# Editing a nanobody against a pineapple protein

The target is the inhibitor of trypsin and Hageman factor-like protein from Ananas comosus.

Target sequence: MSQCDKHDPSYHCPGKSYWPELVGAKPLDAKAVILSENPHVDNVVIAVYPAIAPPDFCCNRVYVWIDRPDGTVKFPPMID

Starting nanobody, numbered sequentially rather than by an antibody scheme: QVQLQESGGGLVQPGGSLRLSCTASESINSLVAVGWYRQISGKERELVARIFIELGMTDYSDSVKGRFTITRDNTKNTVYLQMNSLKRGDTAVYYCNARAERGGYLSSIWGQGTQVTVSS

In silico complex, binder last:
Amino acid sequence: MSQCDKHDPSYHCPGKSYWPELVGAKPLDAKAVILSENPHVDNVVIAVYPAIAPPDFCCNRVYVWIDRPDGTVKFPPMID
Amino acid sequence: QVQLQESGGGLVQPGGSLRLSCTASESINSLVAVGWYRQISGKERELVARIFIELGMTDYSDSVKGRFTITRDNTKNTVYLQMNSLKRGDTAVYYCNARAERGGYLSSIWGQGTQVTVSS
């Protein structure tokens, strides 16, 4: 089970890590693309911007920030 | 590995301004995102402002929106945080963070931090 890192310089995340093409997509469509394109990602968090996110960095996690509850992807999703 | 150097912190009165600089050891155009986080004493680091390099999109915490501006200068490999209308609650250590993708791996790189103190 992977742990999230705060400060370990040897903690590096494999696979595709950044999805700028998903800005403006529907959040569930974005989630499906992310899960299909990096098999190490298993925790896609859809959240309304701005929300408080922890400062840690997790190789299995991608935040999909949307601009309102029924909105579209606001920022490029990335492993975060 | 990319290295980050922060500067520009200091002591300032409420209502004053400071500009923080974060200079990267290689071109910022090779980075995914560069951001500023801060650690208020006794609290966890929190996002202040972030720029997604390729698209130029910016992300601000609600507590700084309208007062702080993140910008970049590609010729100096530097990202700036212009902090206006500073409040005592902005007192913190400010850290630069970069996300860099290289060789199929994403890394998170931190600077050493720079102290900002807002006090009369």
């Amino acid at each position: 089970m992977s742990q999230c890192d705060k400060h370990d310089p040897s903690y590096h995340c494999p696979g595709k890590s950044y999805w700028p093409e998903l800005v403006g997509a529907k959040p569930l469509d974005a989630k499906a693309v992310i899960l299909s394109e990096n098999p190490h990602v298993d925790n896609v968090v859809i959240a309304v911007y701005p929300a408080i996110a922890p400062p840690d960095f997790c190789c299995n996690r991608v935040y999909v920030w949307i601009d309102r509850p029924d909105g579209t992807v606001k920022f490029p999703p990335m492993i975060d | 590995q990319v290295q980050l150097q922060e500067s520009g912190g200091g002591l300032v009165q409420p209502g004053g301004s400071l500009r923080l600089s974060c200079t990267a050891s290689e071109s910022i155009n090779s980075l995914v995102a560069v951001g500023w986080y801060r650690q208020i004493s006794g609290k966890e680091r929190e996002l202040v402002a972030r720029i997604f390099i390729e698209l130029g999109m910016t992300d601000y915490s609600d507590s700084v929106k309208g007062r702080f501006t993140i910008t970049r200068d590609n010729t100096k490999n530097t990202v700036y945080l212009q902090m206006n209308s500073l409040k005592r609650g902005d007192t913190a250590v400010y850290y630069c963070n970069a996300r860099a993708e290289r060789g199929g791996y994403l890394s998170s790189i931190w600077g050493q931090g720079t102290q900002v103190t807002v006090s009369s």

Every structure and effect described here comes from computational prediction, not measurement.

## Trial 1: Y105->I

Where Y105->I is made in CDR3, the binder's predicted affinity falls. The tyrosine lies against target H12, C13 and P14, whereas isoleucine reaches only H12 and P14. Binder W110 also loses a hydrogen bond to the backbone of target K6. Together these losses may explain the decline, and the starting design remains the parent sequence, on which the next edits are made.

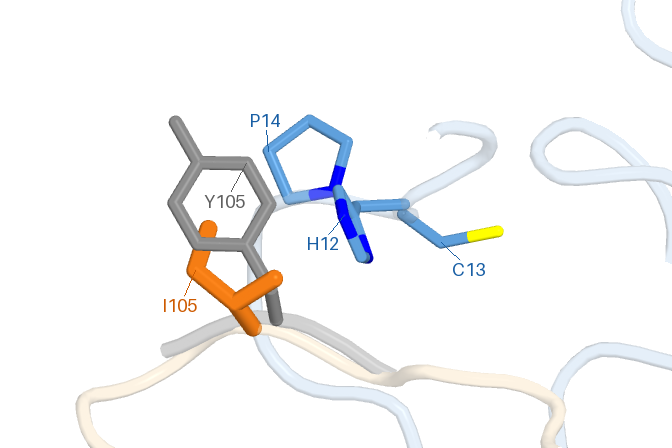
Y105->I beside target H12, C13 and P14, with the old side chain in gray, the new one in orange and target residues in blue. Here and below, any dashes link polar atoms that lie close in one sampled model; the text follows the consensus of the predictions, so the two can differ.

## Trial 2: R99->E and L106->R

Grafting R99->E and L106->R onto the parent sequence greatly loosens its predicted grip on the target. In CDR3, R99 touches target F57 and M78, hydrogen-bonds to the I79 backbone and forms a salt bridge with D80. Binder L106 rests against target S17, F57 and I79 and pairs its backbone with that of C13.

The variant cannot be placed reliably on the target, so its contacts are unknown. Glutamate may repel target D80, and arginine may suit the leucine's largely nonpolar site poorly, but the two effects cannot be separated. Neither edit is kept.

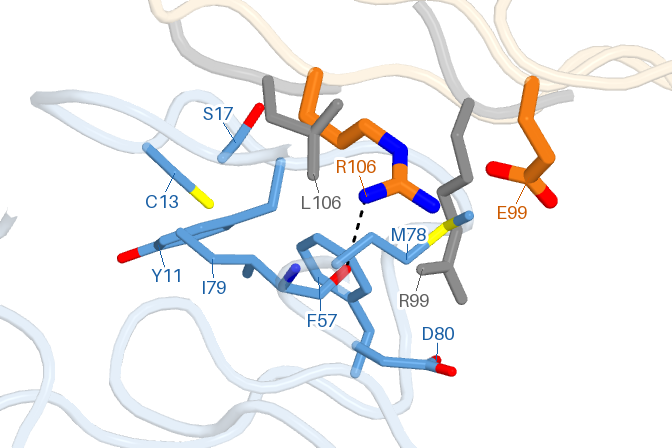
R99->E and L106->R with target C13, S17, F57, M78, I79 and D80.

## Trial 3: V32->A and F52->Y

Incorporating V32->A in CDR1 and F52->Y in CDR2 is predicted to reduce affinity sharply. Both positions keep their partners: target Y18 for residue 32, and target F75, P76 and M78 for residue 52. Elsewhere, binder R50 leaves target M78, and binder R99 loses its hydrogen bond to target I79.

These changes alone do not explain so large a drop. Alanine offers less packing surface, and tyrosine brings a hydroxyl to a nonpolar patch, so either could contribute. Both edits are discarded.

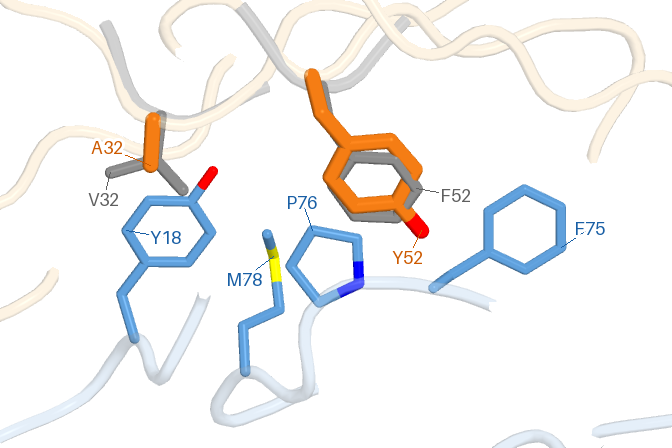
V32->A and F52->Y with target Y18, F75, P76 and M78.

## Trial 4: R99->K

The R99->K variant is predicted to be a stronger binder than the parent sequence. Lysine stays against target F57 and M78 but gives up the bonds to I79 and D80. Binder V32 gains contact with target M78 as binder R50 loses it, and the hydrogen bond from binder W110 to target K6 disappears.

The contacts, mostly losses, do not explain the gain. Perhaps the slimmer lysine fits more easily while keeping a positive charge near target D80. K99 becomes part of the parent sequence.

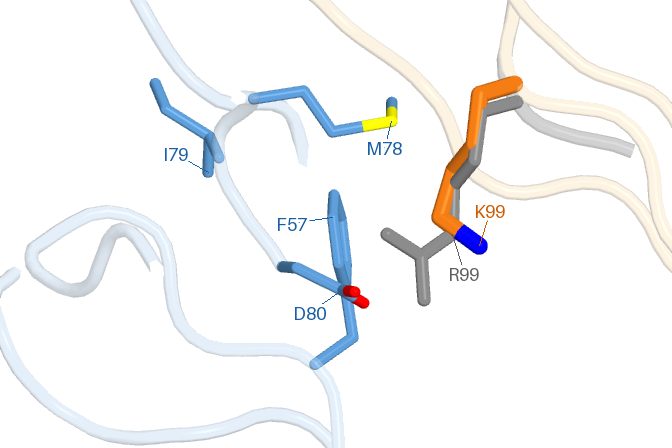
R99->K with target F57, M78, I79 and D80.

## Trial 5: K99->L and S107->M

Against the parent sequence, the variant with K99->L and S107->M loses heavily on predicted affinity. Before these CDR3 edits, K99 contacts target F57 and M78, and binder S107 hydrogen-bonds to target H12. Afterward, no dependable binding arrangement emerges. Removing the positive charge or replacing a small hydroxyl group with a long nonpolar chain could each be responsible. The parent sequence stands.

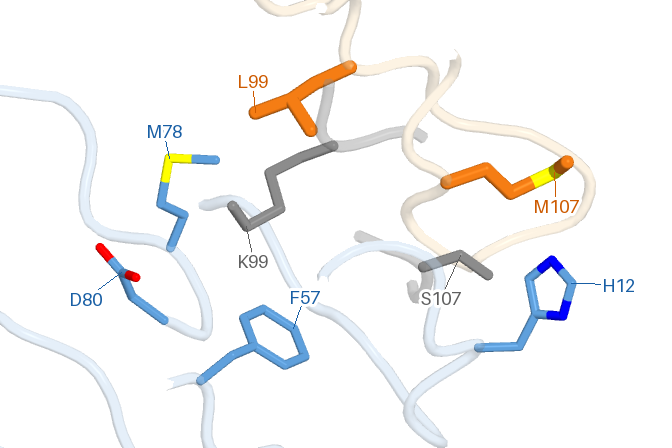
K99->L and S107->M with target H12, F57, M78 and D80.

## Trial 6: L106->V

For L106->V, the computed change in binding is a large decrease. Leucine fits against target S17, F57 and I79 beside its backbone hydrogen bond to C13, but with valine the complex is too uncertain to interpret. Valine is also hydrophobic, yet it is shorter and branches next to the backbone, which suggests that this site needs leucine's reach and shape. The binder keeps L106.

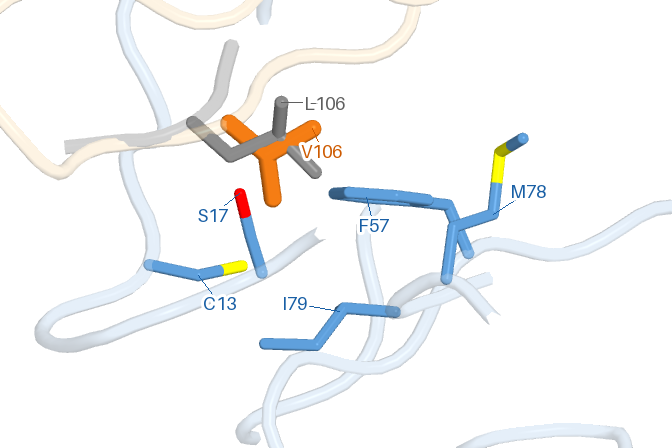
L106->V with target C13, S17, F57, M78 and I79.

## Trial 7: D59->S

Where D59->S is made in CDR2, predicted affinity climbs steeply. Both side chains touch target Y49 and F75, though only aspartate hydrogen-bonds to Y49. Binder A33 and R50 gain contact with target M78, while binder L55 parts from target P20.

A plausible reading is that stripping water from a carboxylate beside two aromatic rings costs more than the hydrogen bond repays. S59 is carried forward.

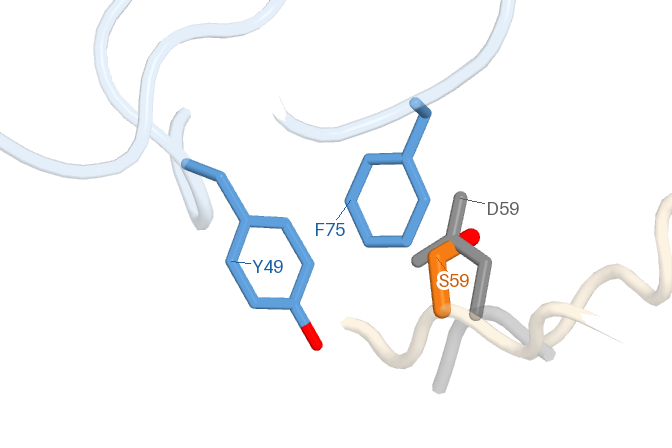
D59->S with target Y49 and F75.

## Trial 8: E101->R

Grafting E101->R onto the parent sequence leaves its modelled grip essentially unchanged. In the current parent, this CDR3 glutamate only grazes target G15 and S17. Arginine hydrogen-bonds to S17 and the G15 backbone, but binder G104 loses its own backbone bond to target G15. The gains and the loss may cancel, and the edit is not adopted.

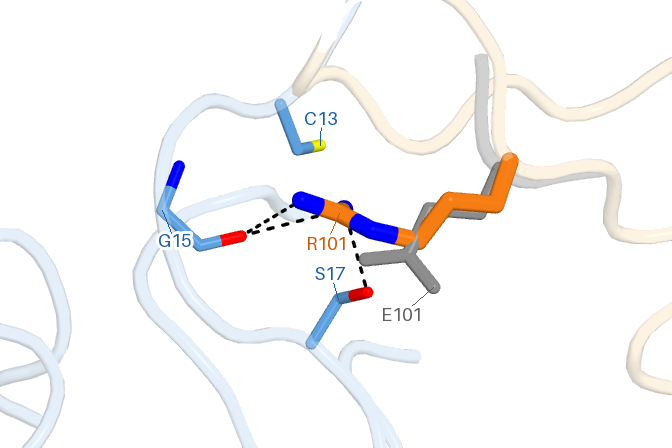
E101->R with target C13, G15 and S17.

## Trial 9: S108->P

Incorporating S108->P is expected to reduce affinity severely. Serine and proline both lie against target F57, so the contacts offer no explanation. Proline restricts backbone rotation and lacks an amide hydrogen, and either property could disturb this end of CDR3. Serine stays.

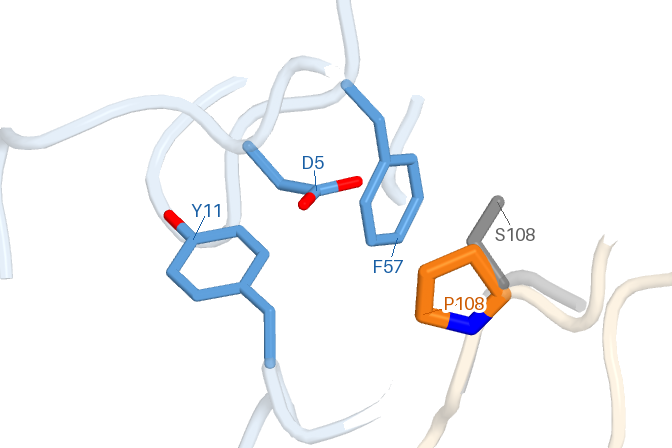
S108->P with target D5, Y11 and F57.

## Trial 10: V32->I and S59->W

The variant with V32->I and S59->W is computed to bind more strongly than the parent sequence. Isoleucine, like valine, touches target Y18. Tryptophan keeps serine's contacts with target Y49 and F75 and extends to A53 and W65. Meanwhile, binder Y105 loses contact with target C13.

The broad indole ring covering an aromatic patch is the likelier source of the gain, although neither edit is tested alone. Both enter the parent sequence.

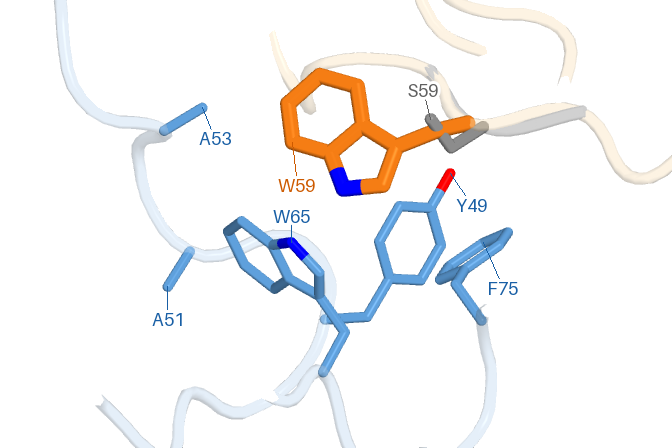
S59->W with target Y49, A53, W65 and F75.

## Trial 11: T58->F and W59->V

Against the parent sequence, the variant with T58->F and W59->V loses on predicted affinity. CDR2 residue 58 scarcely reaches target F75 in either form. Valine retains target Y49 and F75 but falls short of A53 and W65.

Elsewhere, binder L55 picks up target P20 and P76, and binder Y105 regains target C13. Binder R50 leaves target M78, and binder E54 loses a hydrogen bond to target Y18. Reduced coverage of the aromatic patch is a likely cause, though the phenylalanine may share the blame. Both edits are dropped.

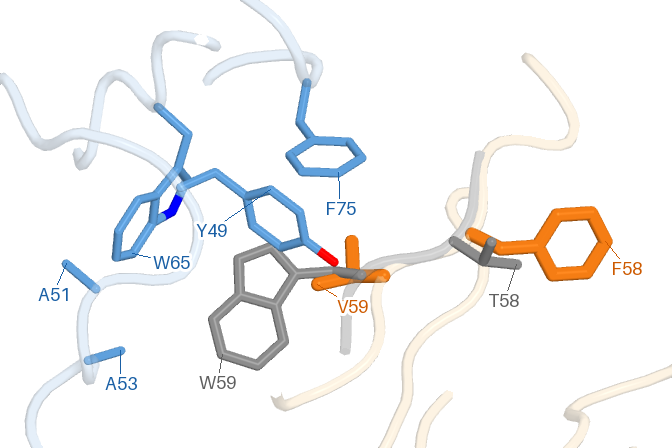
T58->F and W59->V with target Y49, A53, W65 and F75.

## Trial 12: M57->I

For M57->I in CDR2, the predicted effect on binding is a decrease. Methionine spans target V23, F75 and P76, while isoleucine misses V23. Binder L47 also loses contact with target A53, and the bond between binder E54 and target Y18 is lost. The longer, flexible side chain appears better able to stretch across this nonpolar surface, and M57 is retained.

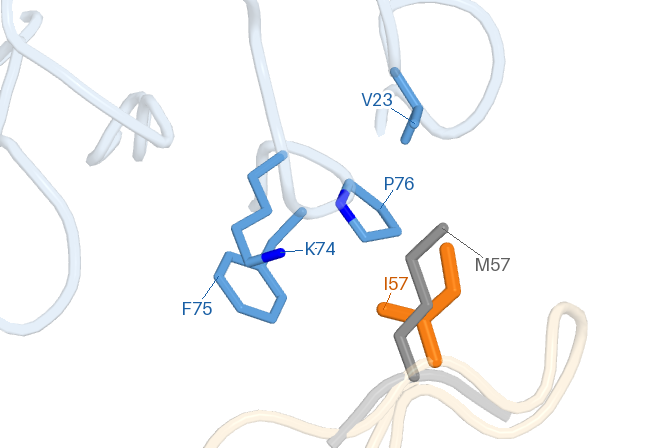
M57->I with target V23, F75 and P76.

## Trial 13: R50->Y

Where R50->Y is made in CDR2, modelled affinity drops sharply. Tyrosine preserves the packing against target M78 but cannot replace arginine's salt bridge to target D80. Since binder residue 99 gives up its bridge in trial 4, this edit probably leaves that carboxylate without a direct charged partner. The binder keeps R50.

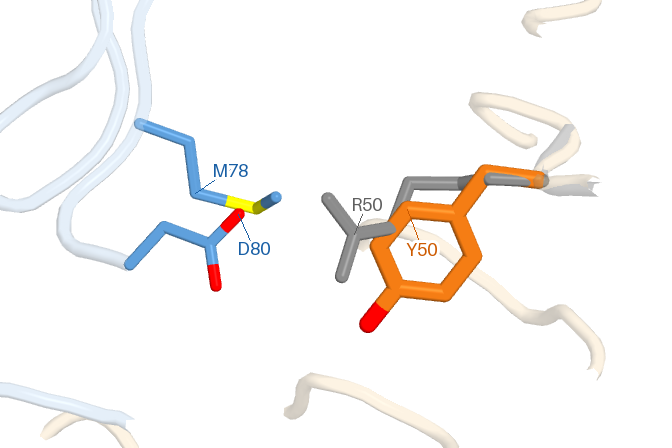
R50->Y with target M78 and D80.

## Trial 14: Y105->V

Grafting Y105->V onto the parent sequence leaves its predicted grip about the same. Tyrosine now touches target H12 and P14, and valine touches H12 and C13. The apparently even trade suggests that an aromatic ring is dispensable here in this parent. With no gain, the edit is set aside.

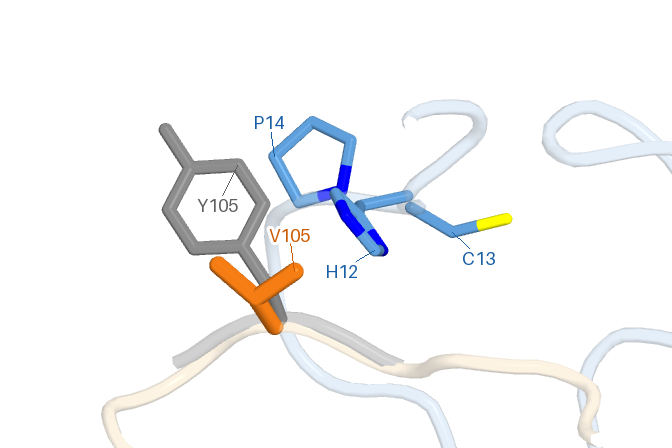
Y105->V with target H12, C13 and P14.

## Trial 15: W59->F and G104->N

Incorporating W59->F and G104->N is predicted to reduce affinity. Phenylalanine holds target Y49, W65 and F75 but loses A53. In CDR3, asparagine preserves glycine's backbone hydrogen bond with target G15, and binder E101 gains a bond to target S17.

The smaller ring may cover the patch less well, or the loop may depend on glycine's flexibility. This trial cannot distinguish the two, and neither edit is kept.

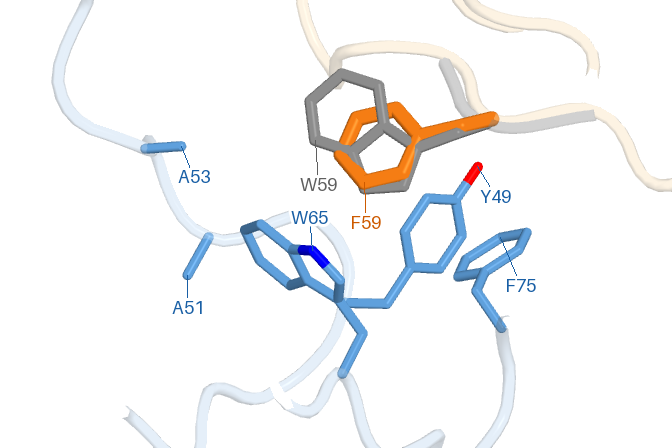
W59->F with target Y49, A53, W65 and F75.

## Trial 16: S107->P

The S107->P variant is expected to be a much weaker binder than the parent sequence. Serine hydrogen-bonds to target H12, whereas proline merely rests against it. Losing that bond may be costly, a reading compatible with the methionine in trial 5, and proline may also distort the loop. S107 remains in the binder.

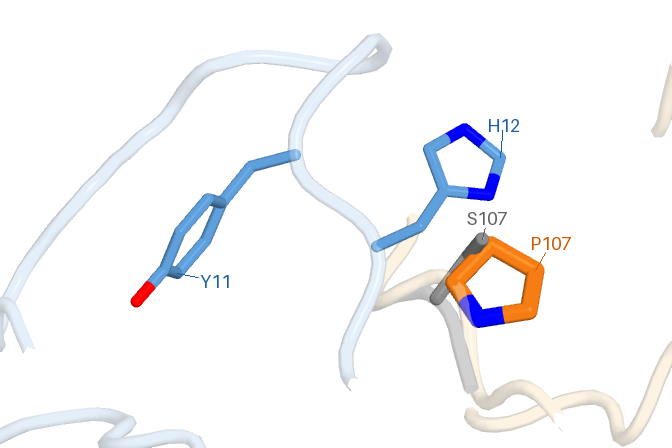
S107->P with target Y11 and H12.

## Trial 17: Y105->I

Against the parent sequence, the Y105->I variant roughly ties on predicted affinity. Both side chains contact target H12 and P14, and tyrosine is retained.

The same edit is unfavorable in trial 1, where it removes contact with target C13 and the bond from binder W110 to target K6. The present parent already lacks both, which may explain the difference. An edit's effect can depend on the sequence that receives it.

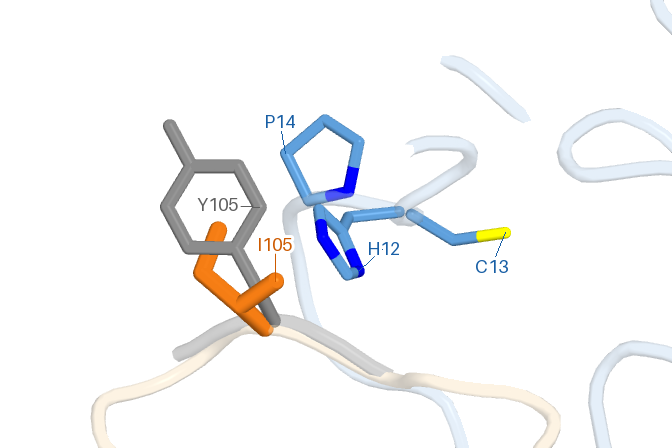
Y105->I with target H12, C13 and P14.

## The final design and the target's preferences

The best design overall is: QVQLQESGGGLVQPGGSLRLSCTASESINSLIAVGWYRQISGKERELVARIFIELGMTWYSDSVKGRFTITRDNTKNTVYLQMNSLKRGDTAVYYCNAKAERGGYLSSIWGQGTQVTVSS

Relative to the start, it carries V32->I, D59->W and R99->K. It is predicted to bind far more strongly, and its interface is modelled with confidence.

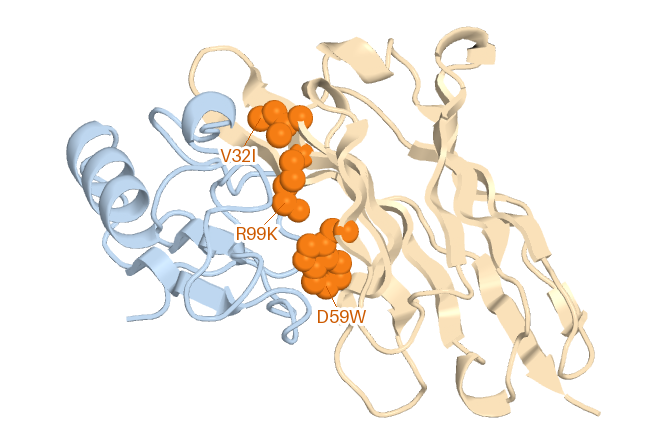
The final complex, with the target in pale blue, the binder in pale orange and the side chains that differ from the start as orange spheres.

In CDR2, the predictions favor broad coverage of the target's nonpolar surface. Binder position 59 does better uncharged, and the best design places tryptophan there against target Y49, A53, W65 and F75, together with CDR1 isoleucine 32 against target Y18. Position 57 favors a long, flexible methionine, and position 50 an arginine that pairs with target D80. Binder F52 covers target F75, P76 and M78, though its contribution is never isolated.

In CDR3, the predictions favor lysine at 99 against target F57 and M78, leucine at 106 against target S17, F57 and I79, and a small hydrogen-bonding serine at 107 beside target H12. Binder position 101 tolerates a charge reversal, and position 105 accepts valine or isoleucine in the final background.

The predictions argue against aspartate at binder position 59, proline at 107 or 108, shorter beta-branched side chains at 57 or 106, and loss of the salt bridge at 50. Shrinking residue 32 or tryptophan 59, adding a hydroxyl at 52 and removing the positive charge at 99 also look risky, although that evidence comes only from paired edits.